# Reshaping a minibinder against an IS200-like transposase domain

A tyrosine on one of the target's strands offers a binder two things at once: a backbone to pair with and an aromatic ring to lean against. The target is a transposase IS200-like domain-containing protein from Gammaproteobacteria, and the binder is a 69-residue minibinder.

Target sequence: MSVCDNFNKGRHSCYSLHLHIVFVTKYRKKVFGDLHLQSLEATFRELCLGFDAELKEFNGEPDHVHLLISTSPNTPSVAKLVNSLKATSSRRIRREFNDVEGAFGKNVLWSRSYFAGTCGGAPLTVIRQYIEQQDRPH

Starting binder: MSEDERQLFEQAAEVERLNPDVTFGLFFDEDKDELKVQGVLKDGSSREIKSNLKNIDVDALKRFMRSYL

Structure prediction before any mutation:
């Protein structure tokens, strides 16, 4: 039974659900360089496989990351996937890079919010709006 | 994936396929216990609806998304 059977017969073009996920660093601190982002990508790719999902694209800036994740019918929970991505990546990157560990005084990395969108349109405007809102304290 | 999450993401994908002029974004805020769903049209206009993240009103959110059909 395919994931698209529950919608209608004409959904063969939607065999996997793609999710755009954006995480922002706590306090919008600019901490990520190229080596940090390589380590984050490797961790996110490994964790996605454990959830029967695939990291299709990864892009990062010093204070946020964009993930394009292809999910399957067997992917158990987006909330659990997100919690795992945040928790494991925070622990690993802070232990691997002293400059990241020193930048945060509370043993945290990620904001407690996140953005999610689906594949199907031009989500860049919505993602940029979310990022700009995180850029503006108050 | 919880059943609530599945229904919301699947509904968003379905509406976006049927009406390519709209894009949905879901904003999860654990500090406010808030889920916001925003629909944005190609002309830049937007509408949004909010739900309690710990007690998501899935039917209201799905009706909001389907209002673009």
């Amino acid at each position: 039974m395919s994931v698209c059977d529950n919608f209608n017969k004409g959904r063969h073009s939607c065999y996997s659900l793609h999710l755009h996920i954006v995480f922002v660093t706590k306090y919008r601190k600019k901490v990520f360089g190229d080596l940090h982002l390589q380590s984050l990508e490797a961790t996110f790719r490994e964790l996605c496989l454990g959830f029967d999902a695939e990291l299709k694209e990864f892009n990062g800036e010093p204070d946020h990351v964009h993930l394009l994740i292809s999910t399957s019918p067997n992917t158990p929970s987006v909330a659990k996937l997100v919690n795992s991505l945040k928790a494991t990546s925070s622990r690993r990157i802070r232990r691997e890079f002293n400059d990241v560990e020193g930048a945060f005084g509370k043993n945290v990395l990620w904001s407690r919010s996140y953005f999610a969108g689906t594949c199907g349109g031009a989500p860049l405007t919505v993602i940029r709006q979310y990022i700009e809102q995180q850029d503006r304290p108050h | 994936m919880s059943e609530d999450e599945r229904q919301l993401f699947e509904q968003a994908a379905e509406v976006e396929r049927l009406n390519p002029d709209v894009t949905f974004g879901l904003f999860f805020d654990e500090d406010k216990d808030e889920l916001k769903v925003q629909g944005v049209l190609k002309d830049g206009s937007s509408r949004e609806i909010k739900s309690n993240l710990k007690n998501i009103d899935v039917d209201a959110l799905k009706r909001f998304m389907r209002s673009y059909l």

That tyrosine is Y114. The binder's first strand pairs with it and with target A116, while its first helix lies across target L17, L19, V78 and T118. Every structure and outcome here is computed, and none is measured. Each variant mutates the incumbent, the best binder so far, and is compared with it.

## F28Y

Binder F28, in the first strand, pairs backbones with target Y114 and rests against it. Should F28Y be considered a gain-of-binding variant?

Prediction: No, it loses binding and is dropped. Y28 keeps both contacts and reaches target A116, but binder E30 loses its backbone hydrogen bond and salt bridge to target R112. Accommodating the hydroxyl may displace the neighbouring loop.

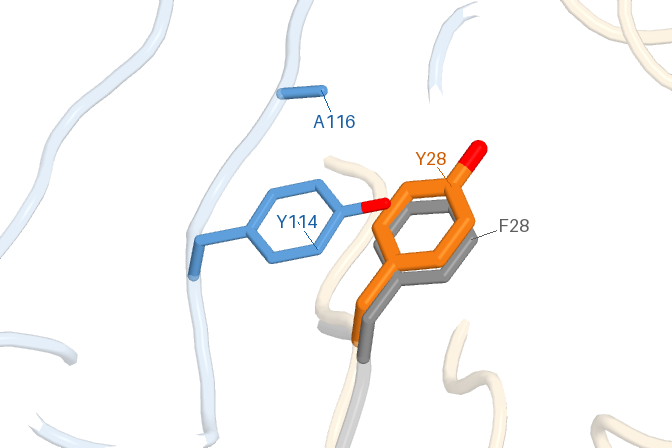
F28Y beside target Y114 and A116, with the old side chain gray, the new one orange and target residues blue. In every panel, a dashed line is a polar contact in that particular model; the text follows the consensus of the predictions, so the two can differ.

## E30Y/Q38Y

Binder loop residue E30 holds target R112 through packing, a backbone hydrogen bond and a salt bridge, while Q38, in the second strand, grazes target V126. How would you describe the impact of E30Y/Q38Y on binding?

Prediction: Negligible, most likely, so the starting design stays. Y30 gives up the salt bridge but hydrogen-bonds to target R112 through its backbone and lies against both R112 and Y114. Binder Y38 finds no lasting contact. The aromatic packing may offset the lost charge pair.

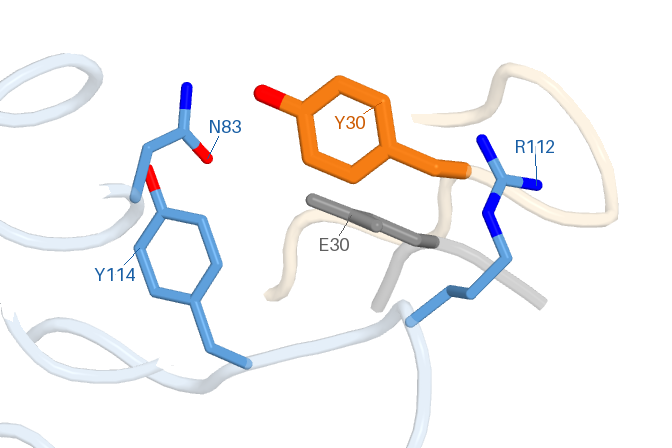
E30Y with target N83, R112 and Y114.

## S2D

Binder S2, just before the first helix, only brushes target P76 and S77. What does S2D do to the interaction with the target?

Prediction: It tightens the interaction, and S2D joins the incumbent. D2 settles against target S77. Aspartate often stabilizes the start of a helix, so it may steady this end of the binder against the target loop.

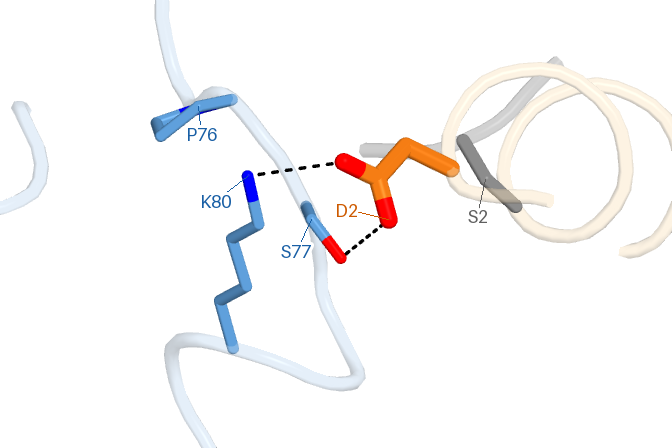
S2D with target P76, S77 and K80.

## L26W

Binder L26, in the first strand, shares a backbone hydrogen bond with target A116. Should L26W be considered a gain-of-binding variant?

Prediction: No, it loses binding, and leucine stays. W26 keeps the bond and adds packing against A116, but binder T23 loses touch with target G121. The bulky indole may shift the strand enough to outweigh the added contact.

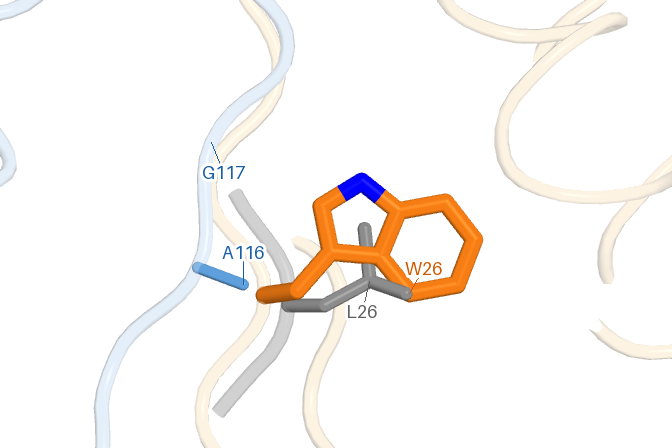
L26W with target A116 and G117.

## D2S/F9L

Binder D2 touches target S77, and F9, in the first helix, nestles among target L19, V78, A116 and T118. How would you describe the impact of D2S/F9L on binding?

Prediction: Strongly negative, most likely, so neither mutation is kept. S2 makes only faint contact, L9 no longer reaches target A116, and binder E5 loses its hold on target A79. Leucine probably underfills this largely hydrophobic patch, but the variant also reverses the helpful S2D, so F9L cannot be assigned the whole loss.

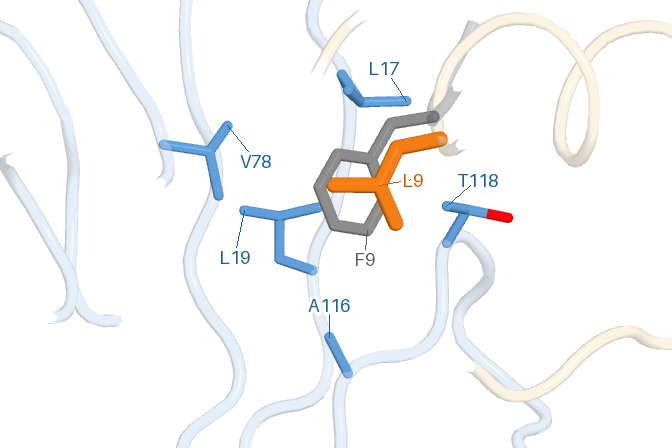
F9L with target L17, L19, V78, A116 and T118.

## F27H

Binder F27, in the first strand, lies against target F115, V126 and Y130. What does F27H do to the interaction with the target?

Prediction: It tightens the interaction, making S2D/F27H the incumbent. H27 retains target F115 and Y130 and lets go of V126. A smaller, more polar ring may suit this spot, though the contacts alone do not explain the gain.

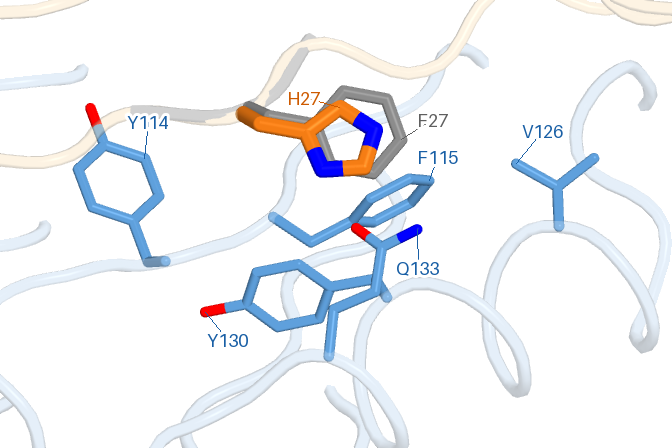
F27H with target Y114, F115, V126, Y130 and Q133.

## Q38E

In this incumbent, binder Q38 hydrogen-bonds to Q129 on a target helix. Should Q38E be considered a gain-of-binding variant?

Prediction: No, binding is neutral, and glutamine stays. E38 only skims target V126 and Q129. The lost hydrogen bond seems to be worth little, as is common where water can replace a polar partner.

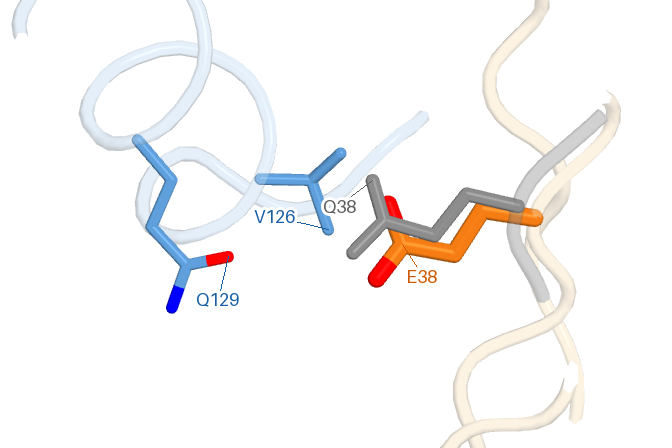
Q38E with target V126 and Q129.

## E16Y/F28H

Binder E16, in the first helix, hydrogen-bonds to target T118, while F28 pairs with and leans on target Y114. How would you describe the impact of E16Y/F28H on binding?

Prediction: Strongly negative, most likely, and the pair is discarded. H28 keeps the Y114 contacts, but Y16 trades its hydrogen bond for packing against target C119 and G120. Binder T23 leaves target A122 and P123 for G120, and a new backbone bond from binder F24 to target T118 does not rescue the design. Losing the E16 bond is a plausible cause, although the two mutations are not separated here.

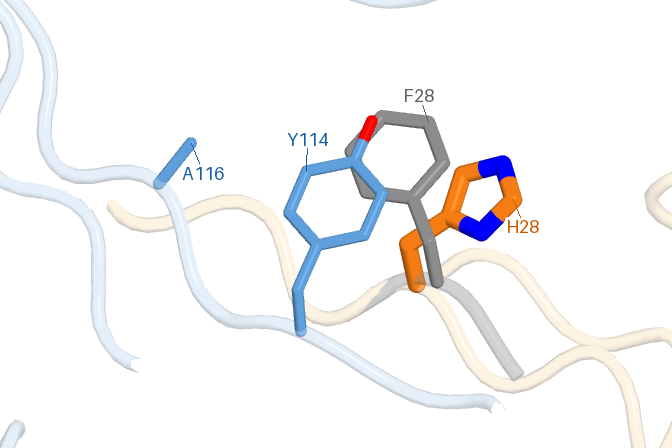
F28H with target Y114 and A116.

## E30S/K36H

Binder E30 has its salt bridge, backbone bond and packing with target R112, and K36, in the second strand, scarcely reaches target Q133. What does E30S/K36H do to the interaction with the target?

Prediction: It loosens the interaction, so the incumbent stands. S30 makes just a hydrogen bond to the R112 backbone, and H36 has no stable partner. Unlike the earlier tyrosine, serine offers no packing in place of the salt bridge. That may explain the difference, though K36H could contribute.

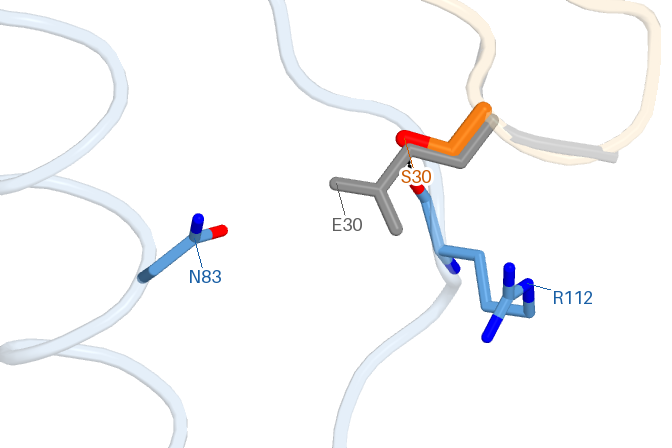
E30S with target N83 and R112.

## L26Y/F28K

Binder L26 and F28 pair backbones with target A116 and Y114 respectively, and F28 also packs against Y114. Should L26Y/F28K be considered a gain-of-binding variant?

Prediction: No, it loses a great deal of binding and is dropped. Both backbone bonds survive, Y26 rests on A116 and K28 on Y114, while binder A13 loses contact with target T118. These small shifts hardly explain so large a loss. Placing a hydroxyl and a charge against a mostly nonpolar surface may be costly, but neither mutation is tested alone.

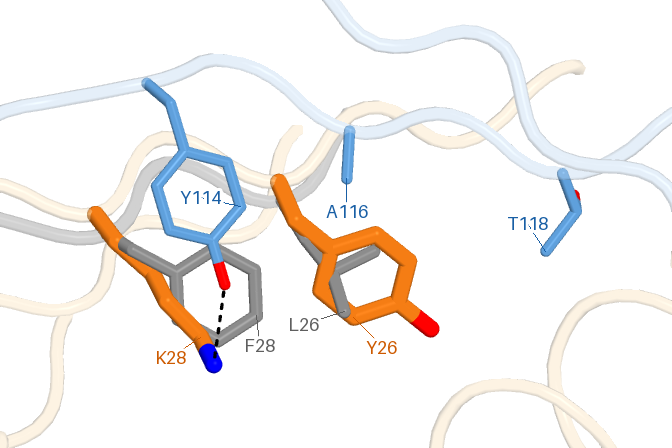
L26Y and F28K with target Y114, A116 and T118.

## E5N/E10D

In the binder's first helix, E5 hydrogen-bonds to target S77 and the backbone of V78 and A79, and also rests on V78. Binder E10 touches target L17. How would you describe the impact of E5N/E10D on binding?

Prediction: Negligible, most likely, and neither is adopted. N5 keeps the V78 packing and the A79 bond, while D10 draws back from L17. Binder R6 now touches target L17 and bonds to the backbone of S72, perhaps compensating for the shorter side chains.

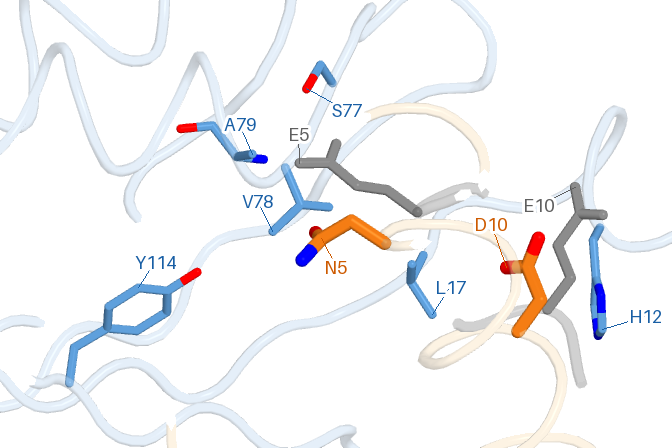
E5N and E10D with target H12, L17, S77, V78, A79 and Y114.

## E5S

Binder E5 still makes its hydrogen bonds to target S77, V78 and A79, at the start of a target helix. What does E5S do to the interaction with the target?

Prediction: Nothing notable; the interaction holds, and the incumbent is unchanged. S5 hardly reaches those residues, and binder R6 again bonds to the backbone of target S72. Glutamate is well suited to capping a helix, yet here its contribution appears small or replaceable.

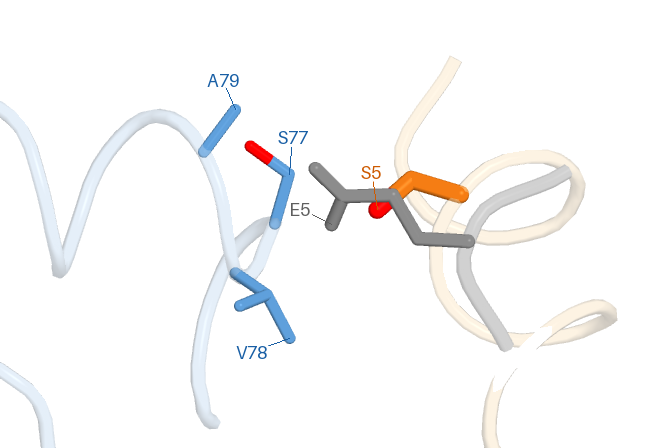
E5S with target S77, V78 and A79.

## E16R

Binder E16 links the first helix to the target strand through its hydrogen bond with T118. Should E16R be considered a gain-of-binding variant?

Prediction: No, it loses binding heavily, and glutamate stays. R16 lacks the bond and merely brushes target C119 and G120. Binder A13 also loses target T118, and binder T23 loses target G121. This single mutation suggests that the site favors a compact hydrogen-bond acceptor, which also fits the variant containing E16Y.

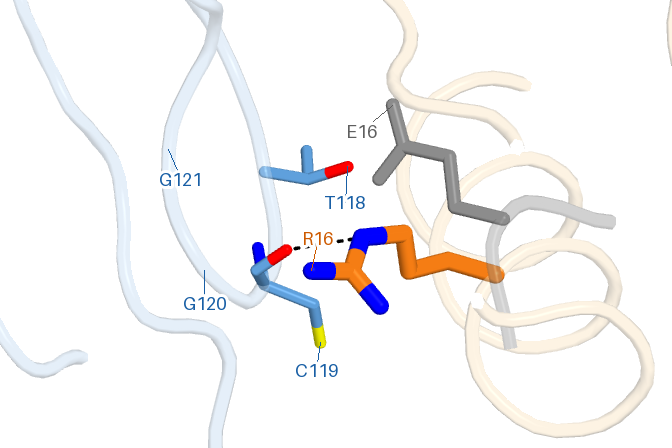
E16R with target T118, C119, G120 and G121.

## R17K

Binder R17, next along the first helix, has no persistent contact with the target. How would you describe the impact of R17K on binding?

Prediction: Negligible, most likely, so arginine remains. K17 finds no partner either. The swap preserves a positive charge outside the main interface and probably changes little for the target.

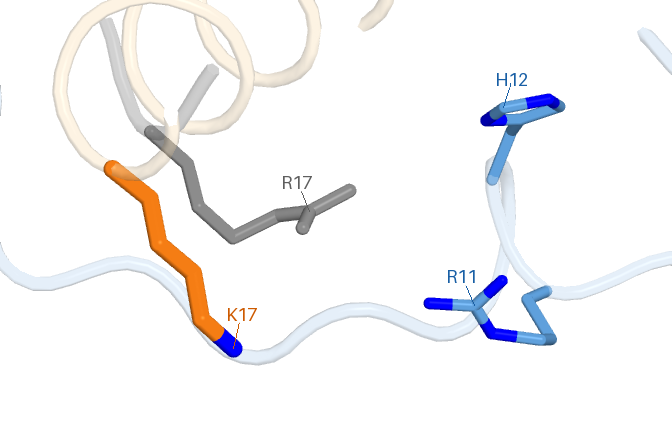
R17K with target R11 and H12.

## F28V

Binder F28 meets target Y114 through both backbone pairing and packing. What does F28V do to the interaction with the target?

Prediction: Nothing notable; the interaction holds, and phenylalanine is retained. V28 keeps both contacts, although binder A13 and D29 slip away from target T118 and S113 respectively. Valine is nonpolar and favors strands, which may be enough here without a ring.

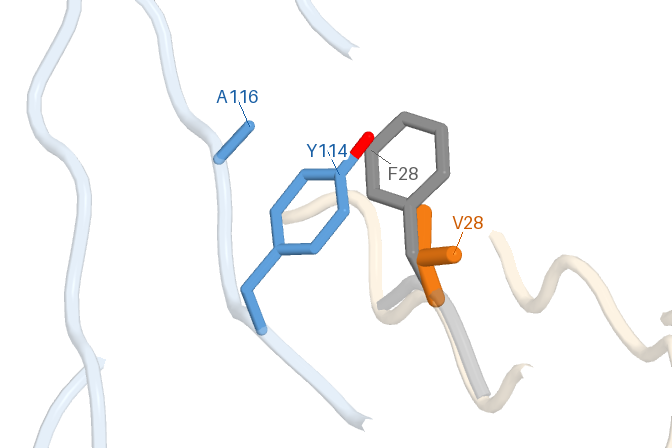
F28V with target Y114 and A116.

## L26F/I49V

Binder L26 makes its backbone bond with target A116, while I49, in the third strand, has no regular target contact. Should L26F/I49V be considered a gain-of-binding variant?

Prediction: Yes, it gains binding, and both mutations enter the incumbent. F26 keeps the bond and packs against A116, while V49 stays clear of the target. The gain comes even though binder A13 loses target T118 and binder T23 loses target G121. Tryptophan and tyrosine also reach A116, so that contact alone is no explanation. Phenylalanine may fit without their extra bulk or polarity, or I49V may adjust the binder's own packing.

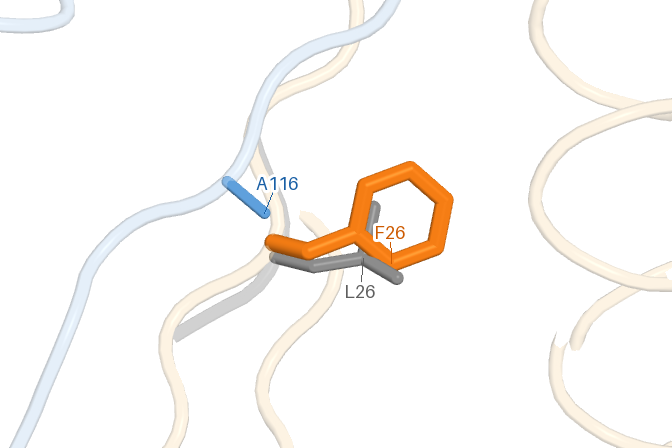
L26F with target A116.

## S2D/L26F/F27H/I49V

The best design overall carries these four mutations. It is predicted to bind far better than the start, with a confidently modelled interface.

Final binder: MDEDERQLFEQAAEVERLNPDVTFGFHFDEDKDELKVQGVLKDGSSREVKSNLKNIDVDALKRFMRSYL

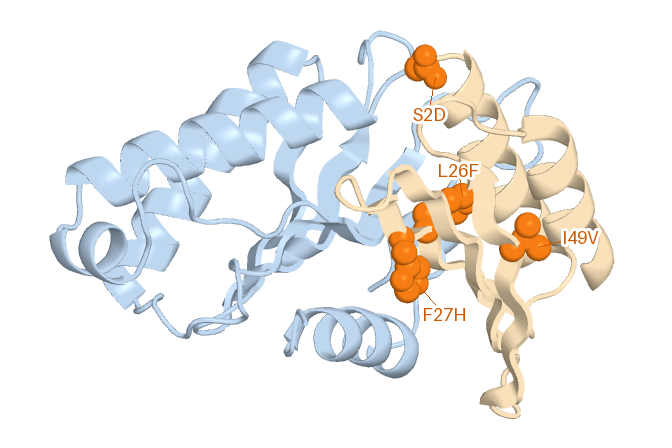
The whole final complex, with the target pale blue, the binder pale orange and side chains that differ from the start as orange spheres.

## What does this target want from a binder?

The predictions favor a binder strand paired with target Y114 and A116, supported by a helix over the adjacent hydrophobic patch. On that strand, they favor histidine at 27 against target F115 and Y130, and nonpolar phenylalanine or valine at 28. Phenylalanine at 26 is favored in combination with I49V.

On the binder helix, the clearest preference is glutamate at 16, bonded to target T118. Phenylalanine at 9 probably matters too, and aspartate at 2 helps just ahead of the helix. Binder position 30 seems to need a side chain large enough to lie against target R112. Positions 5, 10, 17 and 38 tolerate the substitutions tried.

The predictions argue against arginine at 16, tryptophan at 26 and tyrosine at 28. They also disfavor D2S/F9L, E16Y/F28H, E30S/K36H and L26Y/F28K, although each mutation's share of those losses remains uncertain.